# Designing an antibody Fv against the Victivallis META domain-containing protein

The target is a META domain-containing protein from Victivallis; the sequence may be one domain of it.

Target: MFPEEEEVPLPLAGSVWRPVMLDGGEAPAPALESDVRLRFQVDGELSGSTGDNRFFGEYRLRGDGMRIGPLSVTRRLGPNRAYEERFLAVLRLTAFYAIRGRSLSLLDEQRRVLAEFRGEPGFPETE

Starting design, VH then VL, each numbered sequentially from 1: VH: QVQLVQSGAEVKKPGASVKVSCKASGYTFKYFTLTWVRQAPGQGLEWMGWIIPVIDETNYAQRLQGRVTMTTDTSTSTAYMELRSLRSDDTAVYYCARLGSPRSSDDDDGFHPWGQGTLVTVSS VL: DIQMTQSPSSLSASVGDRVTITCRASQSVSSFLNWYQQKPGKAPKLLISAASNLQSGVPSRFSGSGSGTDFTLTISSLQPDDFATYYCQQTFSTPFTFGQGTKLEIK

A model of the two together, with the target as the first chain:
Amino acid sequence: MFPEEEEVPLPLAGSVWRPVMLDGGEAPAPALESDVRLRFQVDGELSGSTGDNRFFGEYRLRGDGMRIGPLSVTRRLGPNRAYEERFLAVLRLTAFYAIRGRSLSLLDEQRRVLAEFRGEPGFPETE
Amino acid sequence: QVQLVQSGAEVKKPGASVKVSCKASGYTFKYFTLTWVRQAPGQGLEWMGWIIPVIDETNYAQRLQGRVTMTTDTSTSTAYMELRSLRSDDTAVYYCARLGSPRSSDDDDGFHPWGQGTLVTVSS
Amino acid sequence: DIQMTQSPSSLSASVGDRVTITCRASQSVSSFLNWYQQKPGKAPKLLISAASNLQSGVPSRFSGSGSGTDFTLTISSLQPDDFATYYCQQTFSTPFTFGQGTKLEIK
Repeated sequence: MFPEEEEVPLPLAGSVWRPVMLDGGEAPAPALESDVRLRFQVDGELSGSTGDNRFFGEYRLRGDGMRIGPLSVTRRLGPNRAYEERFLAVLRLTAFYAIRGRSLSLLDEQRRVLAEFRGEPGFPETE
Repeated sequence: QVQLVQSGAEVKKPGASVKVSCKASGYTFKYFTLTWVRQAPGQGLEWMGWIIPVIDETNYAQRLQGRVTMTTDTSTSTAYMELRSLRSDDTAVYYCARLGSPRSSDDDDGFHPWGQGTLVTVSS
Repeated sequence: DIQMTQSPSSLSASVGDRVTITCRASQSVSSFLNWYQQKPGKAPKLLISAASNLQSGVPSRFSGSGSGTDFTLTISSLQPDDFATYYCQQTFSTPFTFGQGTKLEIK
């Protein structure tokens, strides 16, 4: 007897989040081989990829509030610089978040939608 | 072009309910907060609340809490505002308006565009 | 709730005059202050966002200034099209309150 997948929201931490929309419209995929993603860890660390670069930083939650601190970003030059700048700006401006099923929305201080991500359960780490 | 088009004027009796629609076009509906504002005859503007369609989250002015419901239908790009238990002092023009995008300097947090308004008259 | 108080409530002026309308917030709203113009029977029109950001298509004779609690809308040389009611609005925190309005009439 297989349990059916319910409409239970994915956890923020432990899921892999890929952008569907960044401020200004749909998130046009960078080159198809680029793996733009965002991950949150339970310990307050976040990491991910902008396509061309990887980034790392910290975040804090308070209720539905989210504050993302300064990010360390690798310095590879690539074709997706404008997209990367938009993605990192979204993270910097984030003040709130909301999860509905497999959808994560990030919002600014005035509760305007900055981005939407589609989530998948993450893989367990081997350490 | 970005547009908000509202349903037509309504006449109601005290105690009834009204549901005003606001059809959006020219932008990706679910990603923009919609707000409702009303204006009684000869009076100023009163903010009623907002709805964020993509997350179905609402916030209502405290004076209206319990009497107002805001919803959206993203498949038709339409927002709805329902006001229940109408009183004569609910007679007003009801506007929907879009909260601007945070991305650019063009329109950070102002309301643009506005619908044309829907007159709701509550009389016995 | 943050109260927004406009001054004056009404004003008579002639074409060519410099007009100043003020808006005072009951607590700081930073720069989250908008100005709207409304003509009879019409929806409000956004003129200025973020205290001083002039909207596309709005004549350059309109300007806004201020931050915190005290804000000013200025029309440098009044034109016939400018006779209307003007509203300030804060979007710092909900409820997003409006000033009571300033009616600008021809003298």

The structures and binding outcomes on this page are all computed, the latter estimated from predicted interfaces, and none has been measured.

## CDR-H1 and CDR-H3 of VH

Step 1 makes the mutation Y31->I in CDR-H1 of VH. In the starting design, which is the first running best, Y31 packs against M21 and E116 of the target and also hydrogen-bonds to E116. The mutation is predicted to impair binding, so Y31 stays. The model no longer settles on a placement for this variant, so it has no new contacts to read. Isoleucine can still offer a greasy surface to M21, but it has no polar group for E116, which is a likely reason for the loss.

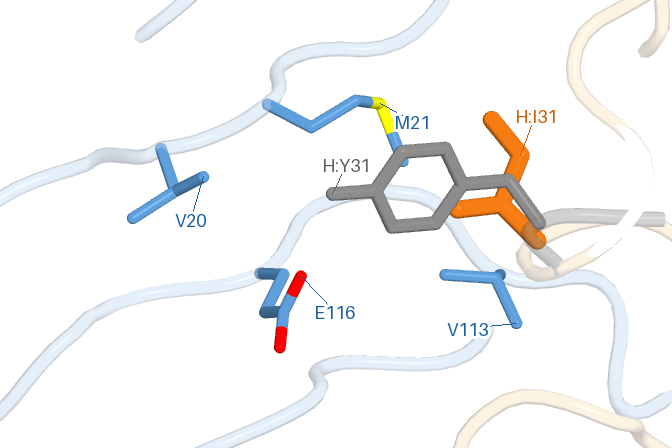
VH Y31->I laid onto the earlier design's pose, with the old side chain in gray, the new one in orange and target residues V20, M21, V113 and E116 in blue. Each close-up shows one of several predicted models, with close polar atoms joined by dashes; a bond that most other predictions lack is treated as absent in the text.

Step 2 moves one residue back, to K30->T. K30 of VH forms a salt bridge with the target's E116, the same residue that Y31 contacts. Binding is predicted to be impaired, and the running best keeps its lysine. Again the interface is not placed reliably enough to list contacts. Threonine is polar but uncharged, so it cannot replace the salt bridge, and that probably matters beside an acidic residue.

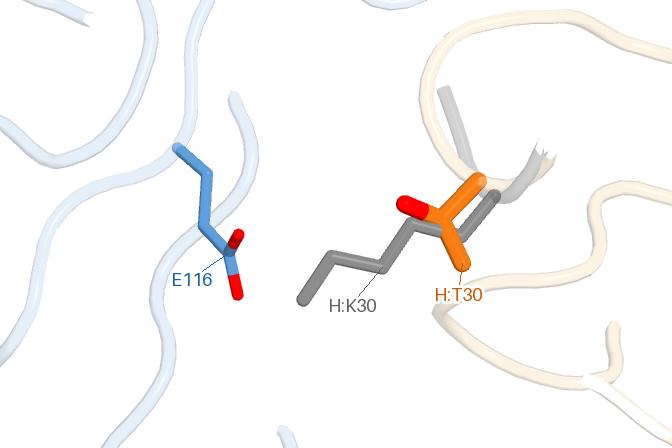
VH K30->T laid onto the earlier design's pose, with target residue E116.

Step 3 turns to the far end of CDR-H3 with G110->A. G110 of VH makes no lasting contact with the target, so this mutation adds a single methyl group away from the modelled interface. It is nonetheless predicted to impair binding and is not carried forward. The variant has no dependable pose, and the contacts do not explain the result. The loop may have little room for even a small side chain here, but that is a guess.

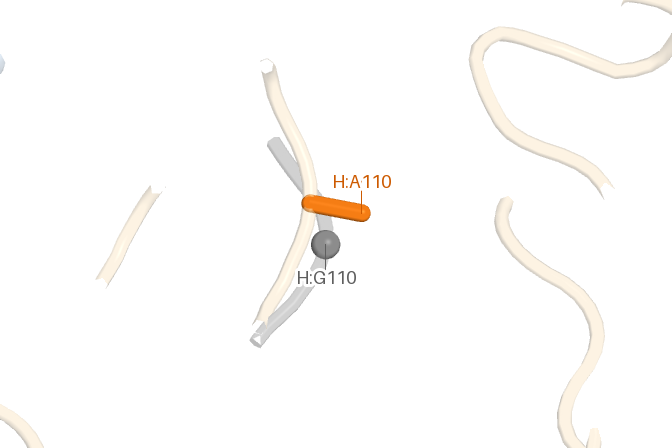
VH G110->A, with no target residue close enough to be drawn.

Step 4 returns to position 31 with Y31->L. The residue being replaced is the same tyrosine, packed against M21 and E116 of the target and hydrogen-bonded to E116. This mutation, too, is predicted to impair binding, and the running best is unchanged. No trustworthy set of contacts comes with the leucine variant. Like isoleucine, leucine is greasy and has no ring or hydroxyl, so the inference from step 1 still holds: a purely aliphatic side chain seems a poor partner for E116.

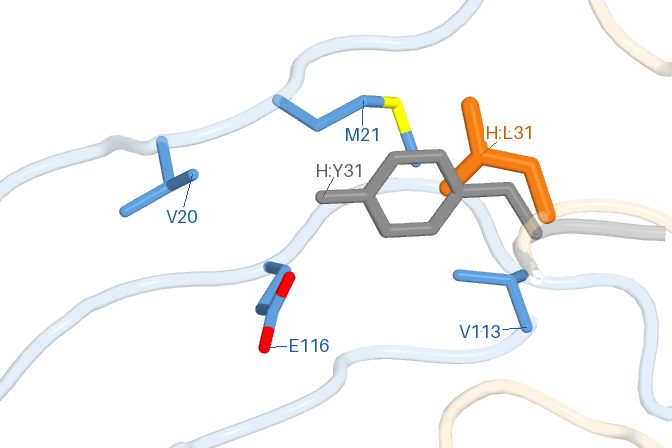
VH Y31->L laid onto the earlier design's pose, with target residues V20, M21, V113 and E116.

Step 5 tests L99->A at the start of CDR-H3. L99 of VH lies against the target's R112, covering part of that long side chain. Trimming it to alanine is predicted to impair binding, so L99 is retained. The model gives no firm placement for the variant. Alanine is much smaller and can cover less of R112, which is the simplest explanation, though not a proven one.

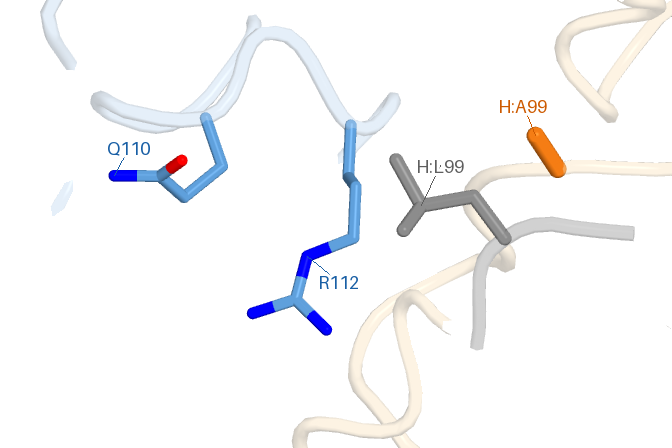
VH L99->A, with target residues Q110 and R112.

## CDR-H2 and CDR-H3 of VH

Step 6 is V54->S in CDR-H2. V54 of VH makes only light contact with S105, V113 and E116 of the target. The prediction is that serine impairs binding, and valine remains in the running best. With the variant's pose uncertain, no replacement contacts can be named. Serine is smaller and more polar than valine, so it probably gives up some of the little hydrophobic contact there was, notably near V113.

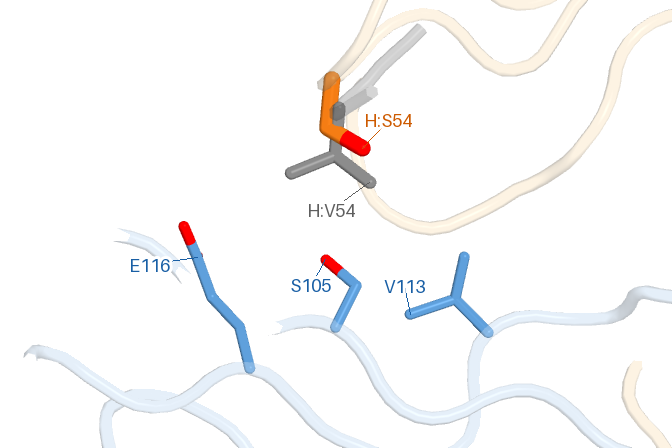
VH V54->S laid onto the earlier design's pose, with target residues S105, V113 and E116.

Step 7 is P102->I in CDR-H3. P102 of VH packs against two target residues, R112 and L114. Replacing it is predicted to impair binding, and the proline is kept. The model does not commit to a position for the isoleucine variant. Both residues are hydrophobic, so loss of greasy character is not the answer; the different size and shape of isoleucine may fit less well, but the contacts cannot settle it.

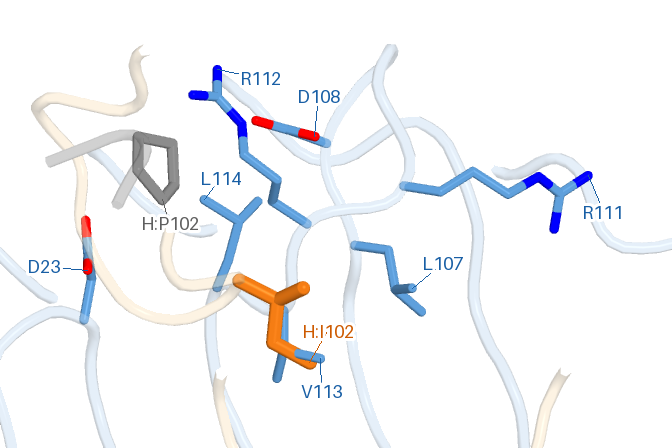
VH P102->I laid onto the earlier design's pose, with target residues D23, L107, D108, R111, R112, V113 and L114.

Step 8 changes the neighboring residue, S101->L. S101 of VH sits at the edge of the contact, brushing D23 and R112 of the target. Leucine here is predicted to impair binding, so the running best still has serine. No reliable contacts emerge for the variant. A plausible reason is that a larger, greasy side chain suits a spot between an acidic and a basic residue less well than a small polar one.

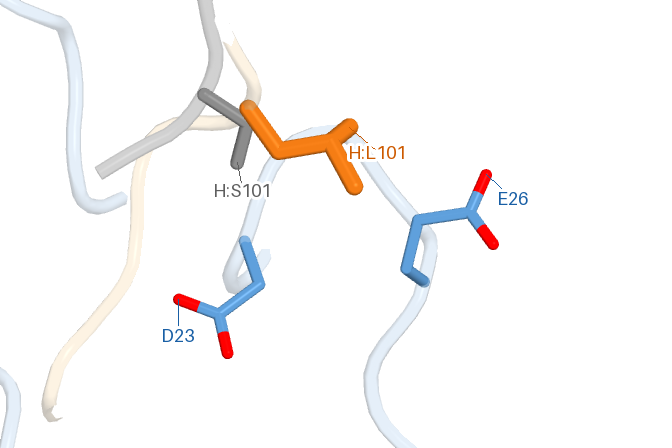
VH S101->L, with target residues D23 and E26.

Step 9 is G100->E, in the same stretch of CDR-H3. G100 of VH comes only marginally into contact with the target's R112. On charge alone, a glutamate near an arginine might look attractive. The mutation is instead predicted to impair binding and is dropped. The model finds no settled arrangement in which a new salt bridge could be seen. Glutamate is far larger than glycine, so crowding may outweigh any benefit from its charge.

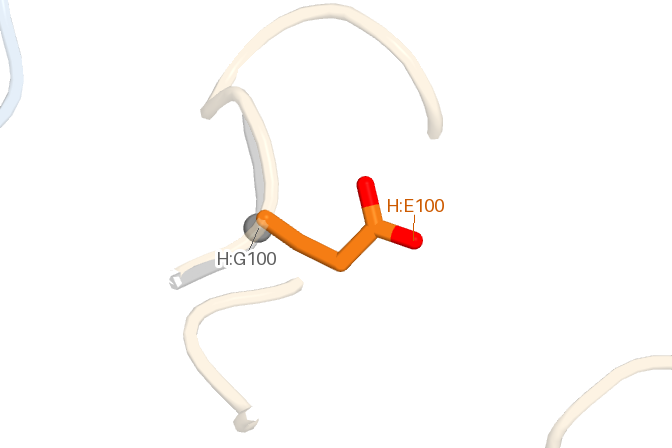
VH G100->E, with no target residue close enough to be drawn.

Step 10 is E57->L in CDR-H2. E57 of VH has a mixed setting: it forms a salt bridge with the target's R111 but also lies close to D64, which carries the same negative charge. Leucine would remove both the attraction and the repulsion. The net effect is predicted to impair binding, and E57 stays. The variant's contacts cannot be read with any assurance. The outcome suggests that the salt bridge to R111 is worth more than relief from D64.

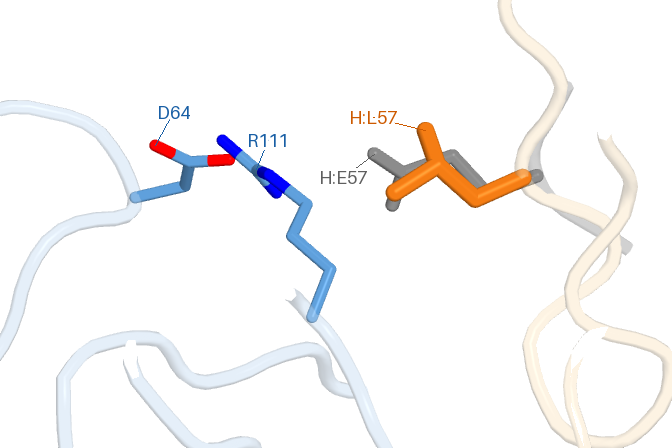
VH E57->L laid onto the earlier design's pose, with target residues D64 and R111.

Step 11 is R103->K in CDR-H3, a swap that keeps the positive charge. R103 of VH packs against the target's D23 and forms a salt bridge with it. This time binding is predicted to be about the same, and the running best keeps arginine. The variant does have a readable pose: K103 loses the contact with D23 and lies loosely near E26 and L93 of the target, while I52 of VH now packs against R111. The retained positive charge, still in an acidic neighborhood, may help explain why so little changes overall.

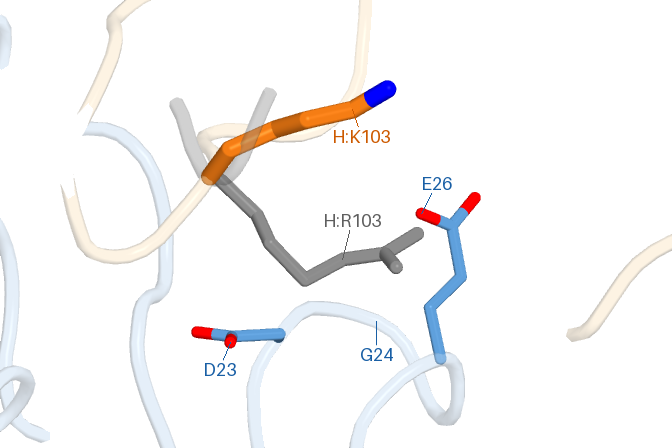
VH R103->K, with target residues D23, G24 and E26.

## Back through the heavy-chain loops

Step 12 is Y31->F, the closest comparison yet at this position. Phenylalanine keeps the aromatic ring of Y31 and removes only the hydroxyl group. In the running best, the tyrosine still packs against M21 and E116 of the target and hydrogen-bonds to E116. The mutation is predicted to impair binding, and tyrosine stays. No dependable pose accompanies the variant. Because the ring is preserved, the result points to the hydroxyl, and probably to its hydrogen bond with E116, as something this position needs.

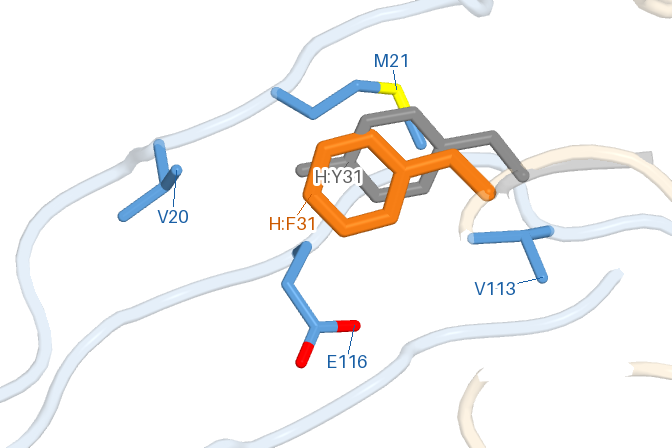
VH Y31->F, with target residues V20, M21, V113 and E116.

Step 13 is V54->I in CDR-H2. The valine of VH makes only slight contact with S105, V113 and E116 of the target, and isoleucine is one carbon larger. This mutation is predicted to improve binding, so I54 enters the running best. In the new model, I54 packs properly against E116. The extra bulk probably fills space that valine leaves open, which fits with the smaller serine doing worse at the same position.

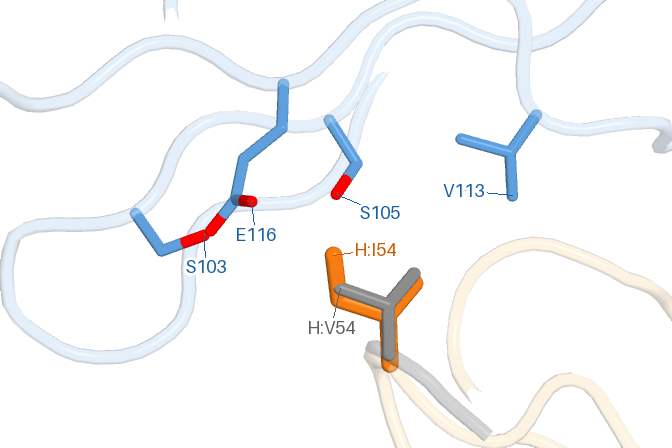
VH V54->I, with target residues S103, S105, V113 and E116.

Step 14 adds D109->S to the design carrying I54. D109 of VH is the last of four consecutive aspartates in CDR-H3, and it only skims the target's R112. Serine is predicted to improve binding and is carried forward. S109 touches R112 just as lightly. Elsewhere, P102 of VH packs against L114, and R103 comes close to R86 of the target, an unfavorable pairing of like charges. Losing a negative charge near an arginine would not normally be expected to help, so the direct contacts do not explain the gain; a small shift of the loop is possible.

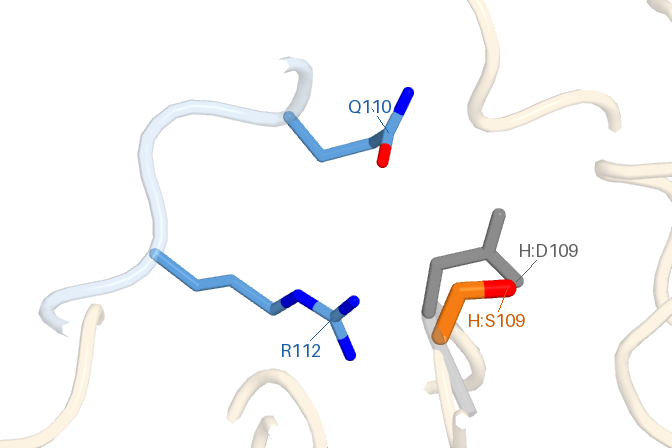
VH D109->S, with target residues Q110 and R112.

## CDR-L3 of VL

Step 15 moves to the light chain with F96->W, made on the design carrying I54 and S109. F96 of VL has no lasting contact with the target. Tryptophan is predicted to improve binding, and W96 joins the running best. The new side chain just reaches the target's Q110. More changes around it: T91 of VL hydrogen-bonds to Q110 through both its backbone and its side chain, and I52 of VH packs against L107. The larger aromatic group may help the chains settle into this arrangement, although its own contact is small.

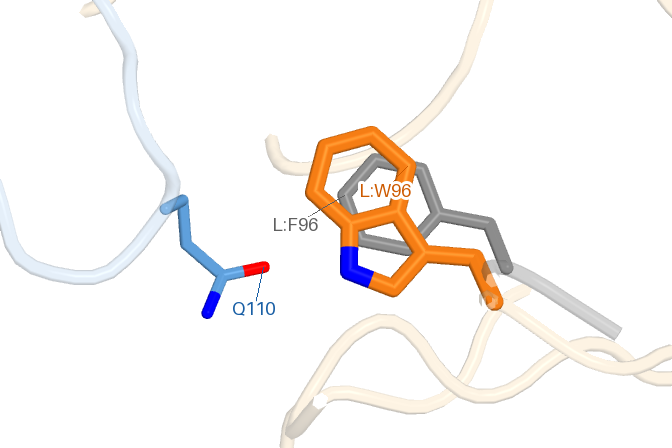
VL F96->W, with target residue Q110.

Step 16 is F92->Y, also in CDR-L3. F92 of VL has a faint contact with the target's Q110, and tyrosine adds a hydroxyl group to the same ring. Binding is predicted to be essentially unchanged, and the running best keeps phenylalanine. Y92 has no stable contact with the target, while S104 of VH now packs against R86. The added polar group evidently finds no clear partner, which is consistent with the flat result.

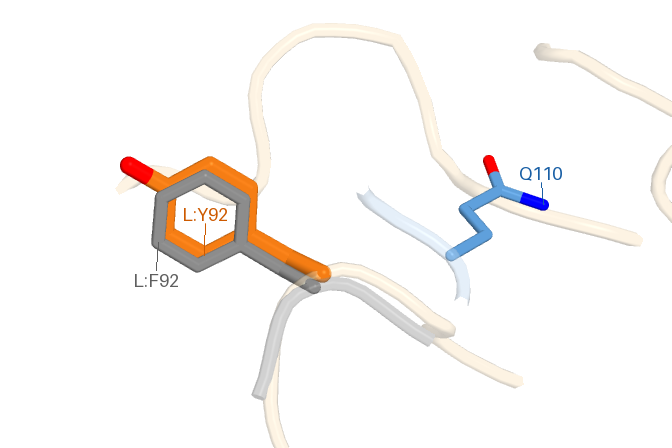
VL F92->Y, with target residue Q110.

The overall best is therefore the design from step 15, which combines VH V54->I/D109->S with VL F96->W. It is predicted to bind far better than the starting design.

Final design, VH then VL: VH: QVQLVQSGAEVKKPGASVKVSCKASGYTFKYFTLTWVRQAPGQGLEWMGWIIPIIDETNYAQRLQGRVTMTTDTSTSTAYMELRSLRSDDTAVYYCARLGSPRSSDDDSGFHPWGQGTLVTVSS VL: DIQMTQSPSSLSASVGDRVTITCRASQSVSSFLNWYQQKPGKAPKLLISAASNLQSGVPSRFSGSGSGTDFTLTISSLQPDDFATYYCQQTFSTPWTFGQGTKLEIK

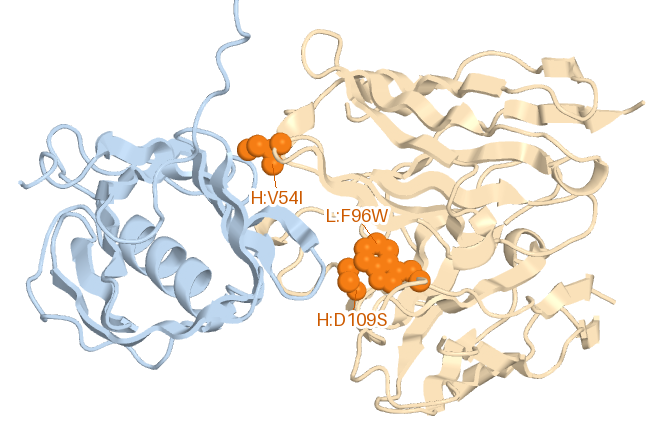
The whole final complex, with the target in pale blue, the binder in pale orange and the side chains that differ from the start as orange spheres.

## What this target wants from a binder

The predictions favor a heavy chain that answers the target's charges one by one. E116 is a focal point: K30 supplies a positive charge and Y31 a ring with a hydroxyl. Isoleucine, leucine and phenylalanine all do worse at position 31, so neither greasiness nor the ring alone appears to be enough. On R111, E57 is best left acidic despite D64 nearby.

Position 54 favors a branched hydrophobic side chain with some size: isoleucine over valine, and valine over serine. In CDR-H3, L99 and P102 cover R112 and L114, and the one replacement tried at each is unfavorable. Position 103 wants a positive charge near D23 and E26; arginine and lysine are predicted to be about equal.

The predictions advise against bulk at G100 and S101, and against even a methyl group at G110, though the reasons there are uncertain. Serine is favored over aspartate at 109, also without a clear explanation from contacts. On the light chain, tryptophan at 96 is favored, perhaps through its effect on the surroundings, with T91 meeting Q110, while position 92 accepts phenylalanine or tyrosine.